The target is a DUF4142 domain-containing protein from Pseudohongiella acticola, possibly just one domain of it.

Target sequence: MEDDDMSKDTIDAKDFVEKASAKGIAEIETARMALEEGGPSVVAFARMMIADHTEANDELKAIARRANLEIADDATLMDQAKAMILSVRSGESFDEAYIKNQINAHEQTTNLFERASHSEIPEISAFARQKLPKLHEHLHMANELKARQDASSAH

The site is mostly helical, with greasy side chains set among polar and charged ones. Our binder is a nanobody, numbered sequentially along its chain.

Starting binder: QVQLQESGGGLVQPGGSLRLSCAASGFTFIIPIMGWFRQAPGKEREFVAASIRSDGSTNYADSVKGRFTISTDNAKNTVYLQMNSLNSGDTAVYYCAALAKPAGSSFLSGGRIYWGQGTQVTVSS

Here is the predicted structure of the unmutated complex.
């Protein structure tokens, strides 16, 4: 769980690289689960999550290498637990839980990248600013999917 | 055989307190995460709290923050849930959970949740 401090200048480069890479791993692993369990619109969203977060993590790895910083080896244990909890669901229950998970995860990741966009390390701030529009697009799409799910459940 | 045994549930008045316990036995490896889930009638099982063994860090559902405290006794492989300021929304069956990944397994393919039998908590006046 990320610190919920709304300060725009409180994250250092080492902390950002570790947290961002761990969150990207969690996104990719959870999206692979959605490819197997989700309905058509969730599968389409999950494919995008795998593609975009893999690209972002590969770019982050290159930045970390140049800055002699370490990326995370895996998702945090808590994010691993959340994914395992998600995996016991199926059908529409899985779809609803996955999209809710994605909204929460992208709110956290957007906050993390907003803070990094003010980094005094140019490569970090440029990377964060470059990825923020796509993260906002992901969050928008997840909210649209949730609205459709809520409308279908209401009958 | 792997077992999780909950205790401490019961009937309590609004504003009251209960302490749940869960003892784990039969595991041949260290359990990295233990936690609590709950299920109210007609609802899906929901996360309540978890504790990470290696560093003692905790996480709580928003609905219980500030009222519930998870703790552990690693020597006894036991996790506790102290529940204070209980209200009717806390009425549920509470399940102990052990989240584990056997050696040599990937996170997604080898991870497993082991569940206890559950203990009923009922908050009513």
């Amino acid at each position: 769980m990320e610190d919920d401090d709304m300060s725009k200048d409180t994250i250092d480069a080492k902390d950002f690289v570790e947290k961002a890479s761990a969150k990207g791993i969690a996104e990719i692993e959870t999206a692979r689960m959605a490819l197997e369990e989700g309905g058509p619109s969730v599968v389409a969203f999950a494919r995008m999550m795998i593609a975009d977060h893999t690209e972002a993590n590969d770019e982050l790895k290159a930045i970390a290498r140049r800055a002699n910083l370490e990326i995370a080896d895996d998702a945090t244990l808590m994010d691993q637990a959340k994914a395992m909890i998600l995996s016991v669901r199926s059908g529409e229950s899985f779809d609803e839980a996955y999209i809710k998970n994605q909204i929460n995860a992208h709110e956290q990741t957007t906050n993390l990248f907003e803070r990094a966009s003010h980094s005094e390390i140019p490569e970090i701030s440029a990377f964060a600013r470059q990825k923020l529009p796509k993260l906002h697009e992901h969050l928008h799409m997840a909210n649209e999917l949730k609205a459709r799910q809520d409308a279908s459940s209401a009958h | 055989q792997v077992q999780l045994q909950e205790s401490g549930g019961g009937l309590v008045q609004p504003g009251g307190s209960l302490r749940l316990s869960c003892a784990a036995s039969g595991f041949t490896f260290i359990i990295p995460i233990m936690g609590w889930f709950r299920q109210a009638p007609g609802k899906e099982r929901e996360f309540v709290a978890a504790s990470i063994r290696s560093d003692g860090s905790t996480n709580y559902a928003d609905s219980v923050k500030g009222r519930f405290t998870i703790s552990t006794d690693n020597a006894k492989n036991t996790v506790y849930l102290q529940m204070n300021s209980l209200n009717s929304g806390d009425t549920a069956v509470y399940y102990c959970a052990a989240l584990a990944k056997p050696a040599g397994s990937s996170f997604l393919s080898g991870g497993r949740i082991y569940w206890g039998q559950g203990t009923q908590v009922t908050v009513s006046s």

Its CDR loops meet the target's Glu29, Leu77, Met78, Gln80, Met84 and Ile85, while its framework reaches Ile85, Arg89 and Ser93. All structures and binding changes here are computed, not measured. Each round mutates the template, meaning the best design so far.

Binder Gly111, in CDR3, only grazes target Met84. Does G111W make the binder stick better?

Result: No, predicted binding is worse, and no reliable pose emerges. There may be too little room for tryptophan, or the loop may need glycine's flexibility.

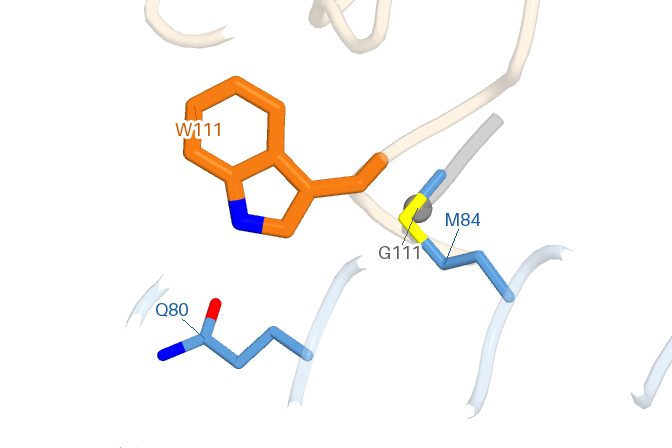
G111W overlaid on the template's pose near target Gln80 and Met84, with the old side chain gray, the new one orange and target residues blue. Here and below, any dashes link polar atoms that lie close in one sampled model; the description keeps to bonds found in a majority of the models.

Binder Ile33 rests on target Leu77, Lys101 brushes Asp74, and Phe107 lies against Gln80 and Met84. How does I33E/K101N/F107H compare with the template?

Result: It probably underperforms. Its placement is uncertain. Two greasy contacts turn polar, a plausible cost, but we cannot single out one mutation.

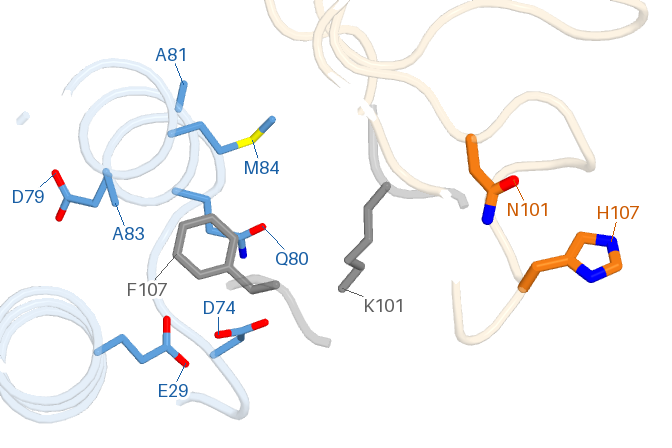
F107H and K101N overlaid on the template's pose near target Asp74, Gln80 and Met84.

Take binder Ile33 alone, in CDR1 against target Leu77. What does I33M do to binding strength?

Result: Predicted strength decreases, with no dependable pose. Methionine is also hydrophobic, so isoleucine's compact, branched shape probably matters.

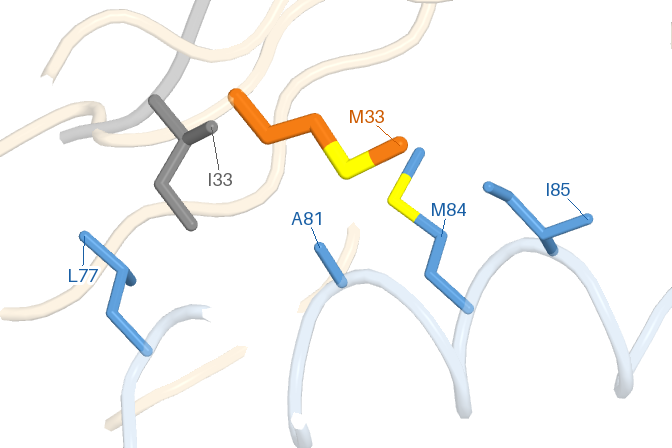
I33M beside target Leu77, Ala81, Met84 and Ile85.

Is I33G, which removes that same side chain from beside target Leu77, favourable or unfavourable?

Result: Unfavourable in the prediction, and the pose is unresolved. Glycine offers nothing to pack with, again suggesting that isoleucine's shape counts.

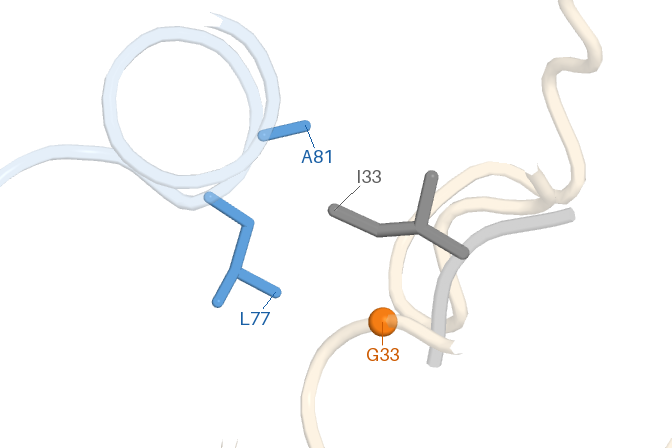
I33G beside target Leu77 and Ala81.

Binder Arg112 has only a glancing contact with target Met84. Does R112Q help?

Result: No, predicted binding stays roughly where it was, and we keep the template. Gln112 makes no lasting contact. Binder Ile33 and Leu99 pick up target Gln80 and Trp115 picks up Val88, while Phe107 loses Met84. The arginine seems dispensable.

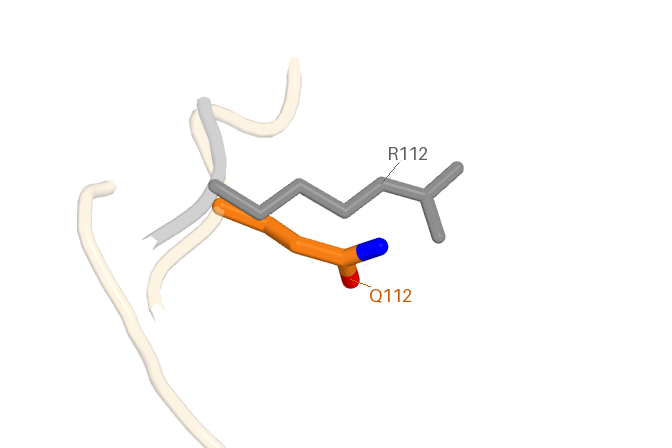
R112Q with the old binder overlaid on the new pose, and no target residue close enough to draw.

Binder Ile33 contacts target Leu77, while Lys101 and Gly111 skim Asp74 and Met84 respectively. How does I33R/K101S/G111T measure up?

Result: It probably falls short of the template, and cannot be placed with confidence. A charge beside target Leu77 could be costly, though the other mutations may contribute.

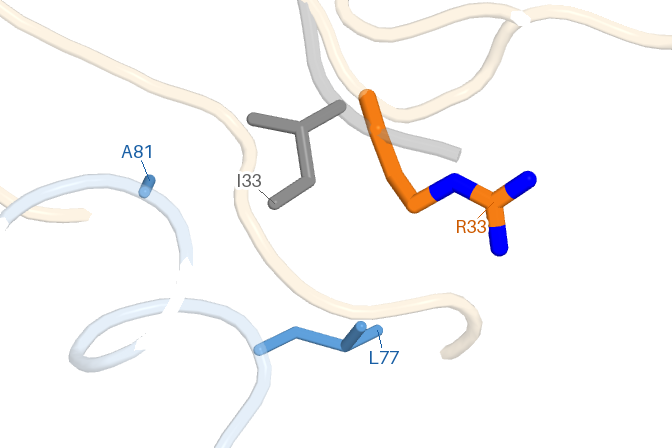
I33R overlaid on the template's pose near target Leu77 and Ala81.

In CDR3, binder Leu99 touches target Met84, Phe107 touches Gln80 and Met84, and Leu108 touches Glu29. What is the impact of L99F/F107L/L108I?

Result: Predicted strength increases greatly, and this becomes the template. Phe99 spans target Ala81, Met84 and Ile85. Leu107 lies against Gln80 with a backbone hydrogen bond to it, and Ile108 meets Glu29, Gln80 and Ala83. Binder Ser106 also gains a hydrogen bond to target Asp74, and Trp115 reaches Val88. The loop probably fits the helix more closely, but the three mutations share the credit.

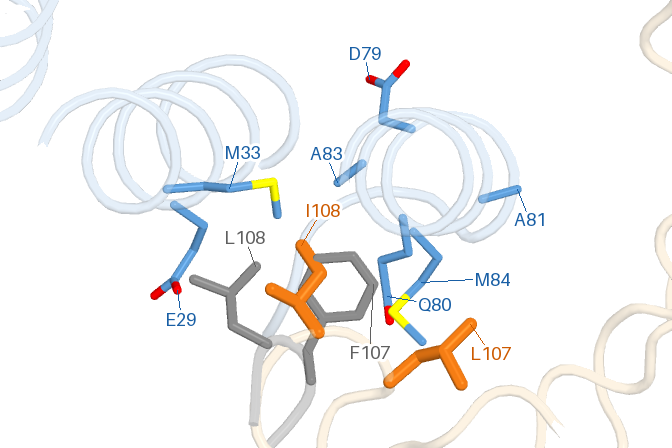
L108I and F107L among target Glu29, Gln80, Ala83 and Met84.

Binder Ile33 now sits on target Ala81, Ile52 covers Leu77 and Met78, and Ser106 hydrogen-bonds to Asp74. Is I33Y/I52W/S106H favourable?

Result: Strongly unfavourable, by prediction, with no trustworthy pose. Three larger rings may crowd the interface.

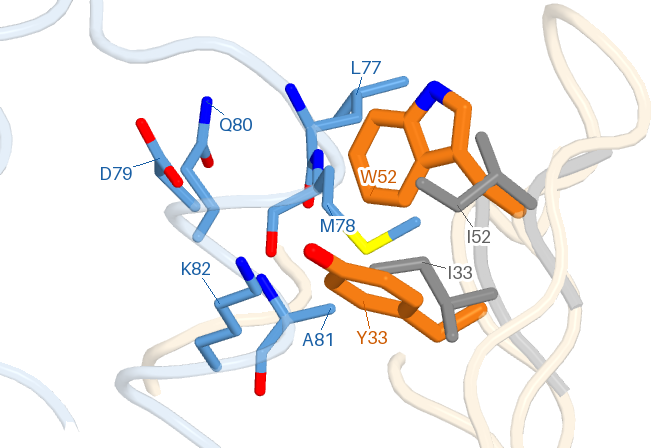
I33Y and I52W overlaid on the template's pose near target Leu77, Met78 and Ala81.

Binder Phe99 covers target Ala81, Met84 and Ile85. Does F99I tighten binding?

Result: No, predicted binding is far worse. Ile99 keeps only Met84. Like the original leucine, it seems too small to span the patch that the flat ring covers.

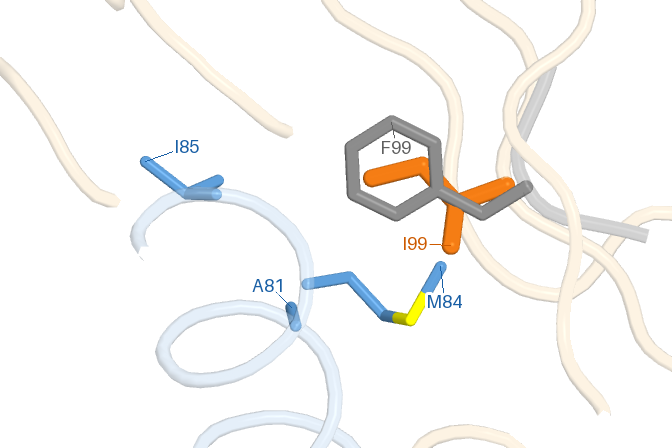
F99I facing target Ala81, Met84 and Ile85.

Binder Ser109 has no consistent partner on the target. How does S109R compare with the template?

Result: It probably outperforms it, and is carried forward. Arg109 lies along target Glu29 and forms salt bridges with Glu29 and Asp74. Binder Ser106 and the Ile108 backbone gain hydrogen bonds to target Gln80. Both reach and positive charge plausibly help at this acidic edge.

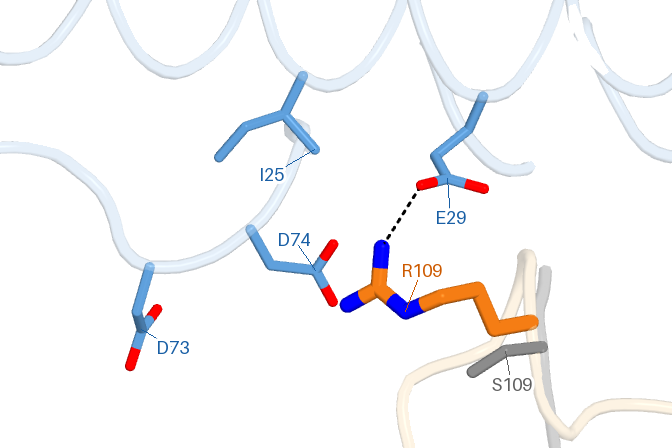
S109R near target Glu29, Asp73 and Asp74.

Binder Ser57 grazes target Met78, Ile108 contacts Glu29, Gln80 and Ala83, and Arg109 pairs with Glu29 and Asp74. What does S57Y/I108V/R109P do?

Result: Predicted strength drops sharply, and no clear pose remains. Proline cannot form salt bridges and may distort the loop, but the shorter valine or bulkier tyrosine could also matter.

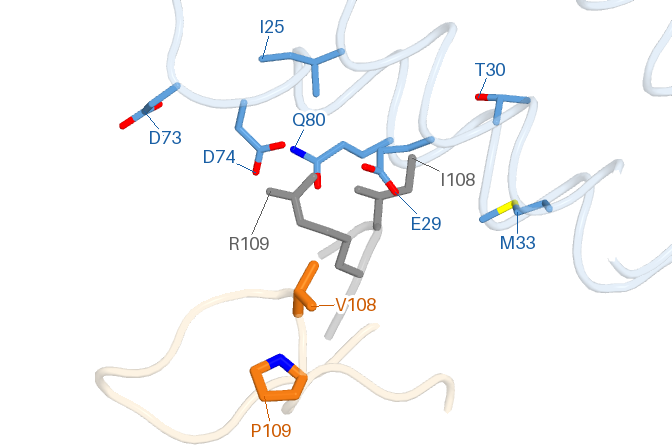
I108V and R109P overlaid on the template's pose near target Glu29, Asp74 and Gln80.

Binder Gly111 still just skims target Met84. Is G111W favourable on the present template?

Result: It is predicted to be strongly unfavourable, again without a settled pose. Two losses in different backgrounds suggest a need for space or flexibility here.

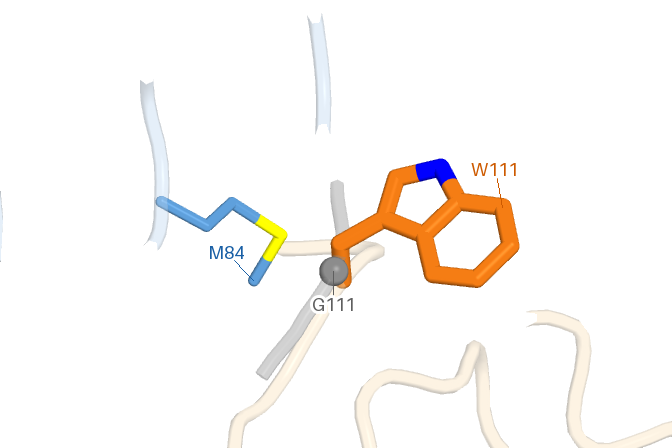
G111W overlaid on the template's pose near target Met84.

Binder Ile52, in CDR2, nestles against target Leu77 and Met78. Does I52F improve the grip?

Result: No, predicted binding is much worse and the placement becomes doubtful. A ring is probably too bulky here, which would also fit the earlier variant carrying tryptophan.

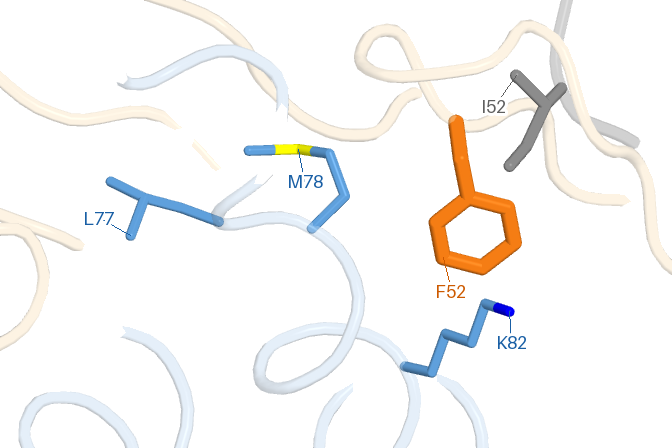
I52F beside target Leu77, Met78 and Lys82.

Binder Asn59, also in CDR2, leans on target Met78. How does N59L fare?

Result: It probably beats the template, and replaces it. Leu59 contacts target Met78 and Lys82, although binder Arg109 loses its salt bridge to Asp74. Leucine likely suits methionine and lysine's hydrocarbon stem better than a polar amide does.

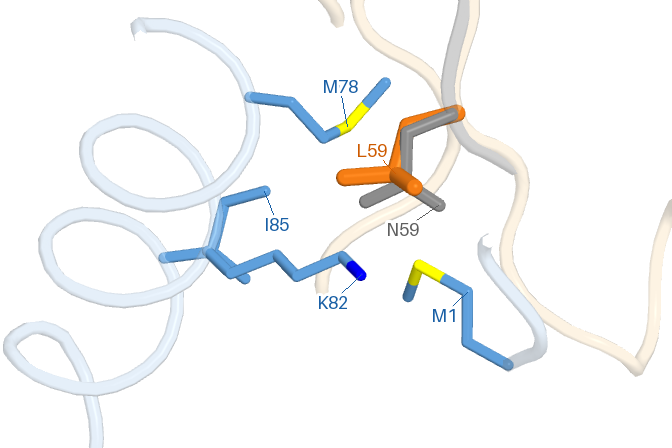
N59L beside target Met78, Lys82 and Ile85.

With binder Leu59 against target Met78 and Lys82, what is the impact of L59Y?

Result: Predicted strength is essentially unaffected, so leucine stays. Tyr59 keeps both contacts and adds target Ile85. There seems to be room for a ring, but the extra contact brings no clear gain.

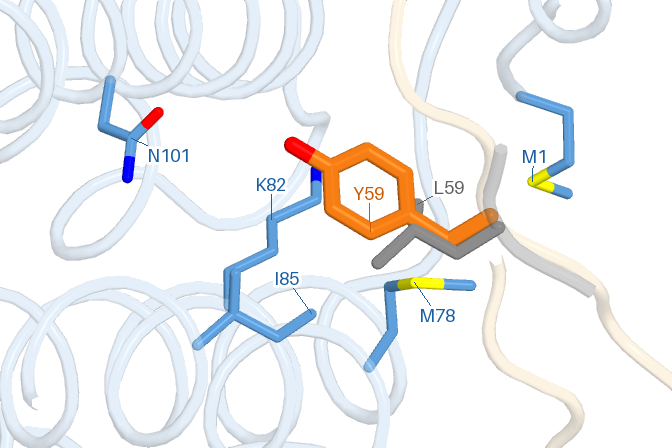
L59Y beside target Met78, Lys82 and Ile85.

Binder Ile52 touches target Leu77 and Met78, Leu59 touches Met78 and Lys82, and Leu107 meets Met84 and Gln80, hydrogen-bonding to the latter through its backbone. Is I52A/L59I/L107K favourable?

Result: Heavily unfavourable in the prediction. The pose shifts: Ala52 keeps only target Leu77, Ile59 trades Lys82 for Ile85, and Lys107 merely brushes Glu29 and Asp74. Binder Phe99 loses target Ala81 and Ile85, and Ser106 loses Asp74. New contacts from binder Ile33 and Lys101 apparently cannot offset the disrupted packing.

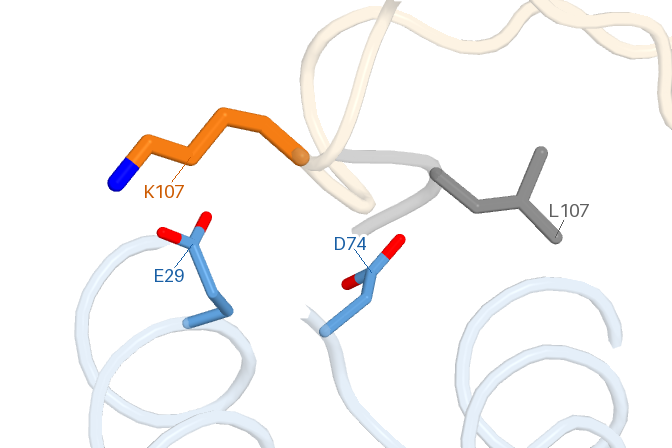
L107K near target Glu29 and Asp74, with the old binder overlaid on the new pose.

Binder Leu59 contacts target Met78 and Lys82, Ser106 hydrogen-bonds to Asp74 and Gln80, and Arg109 lies along Glu29. Does L59A/S106Q/R109W bind better?

Result: No, predicted binding is far worse. Ala59 loses steady contact, Gln106 only grazes target Asp73 and Asp74, and binder Leu107 lets go of Gln80 and Met84. Trp109 hydrogen-bonds to target Glu29 and reaches Arg32, and binder Lys101 pairs with Asp74, but the losses seem to dominate.

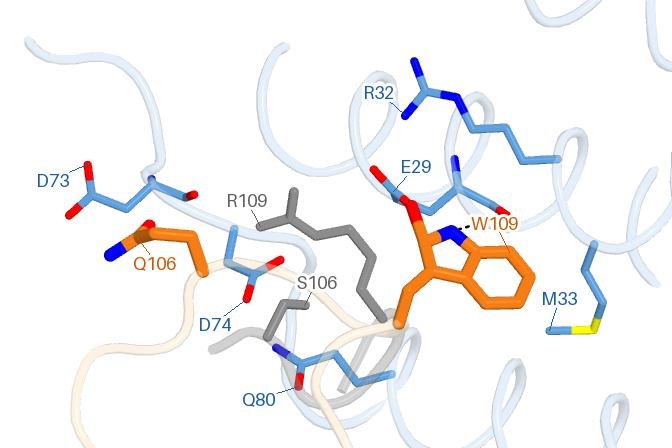
R109W and S106Q near target Glu29, Arg32, Asp74 and Gln80.

Binder Arg109 rests against target Glu29. How does R109M compare with the template?

Result: It probably matches it, and arginine stays. Met109 keeps that contact, suggesting that length matters more than charge in this template. Binder Ser106 and Ile108 lose their hydrogen bonds, and the contacts do not explain why this costs so little.

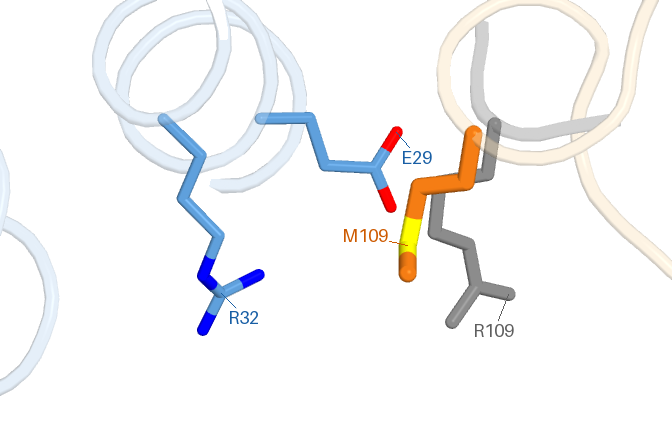
R109M beside target Glu29 and Arg32.

The best design overall carries N59L/L99F/F107L/L108I/S109R. It has a confidently modelled interface and is predicted to bind far better than the start.

Final binder: QVQLQESGGGLVQPGGSLRLSCAASGFTFIIPIMGWFRQAPGKEREFVAASIRSDGSTLYADSVKGRFTISTDNAKNTVYLQMNSLNSGDTAVYYCAAFAKPAGSSLIRGGRIYWGQGTQVTVSS

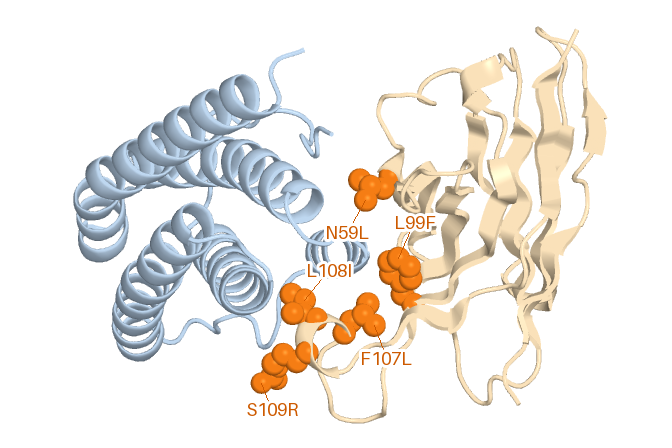
The whole final complex, with the target pale blue, the binder pale orange and side chains that differ from the start as orange spheres.

So what does this target want? The predictions favour well-fitted hydrophobic cover along its helix from Leu77 to Val88. On the binder, that means phenylalanine at 99 over target Ala81, Met84 and Ile85, compact isoleucines at 33 and 52, and leucine or tyrosine at 59 against target Met78 and Lys82. Binder framework residues Phe37, Phe47 and Trp115 extend the cover to target Ile85 and Val88.

Around target Gln80, the favoured design uses binder Leu107 and Ile108 for packing and backbone hydrogen bonds, with Ser106 bonding to target Asp74 and Gln80, though these three were never varied alone. Binder position 109 does well with a long side chain, arginine or methionine, against target Glu29. The predictions argue against reshaping or removing binder Ile33, putting a ring at 52, shrinking Phe99, or replacing Gly111 with something bulky.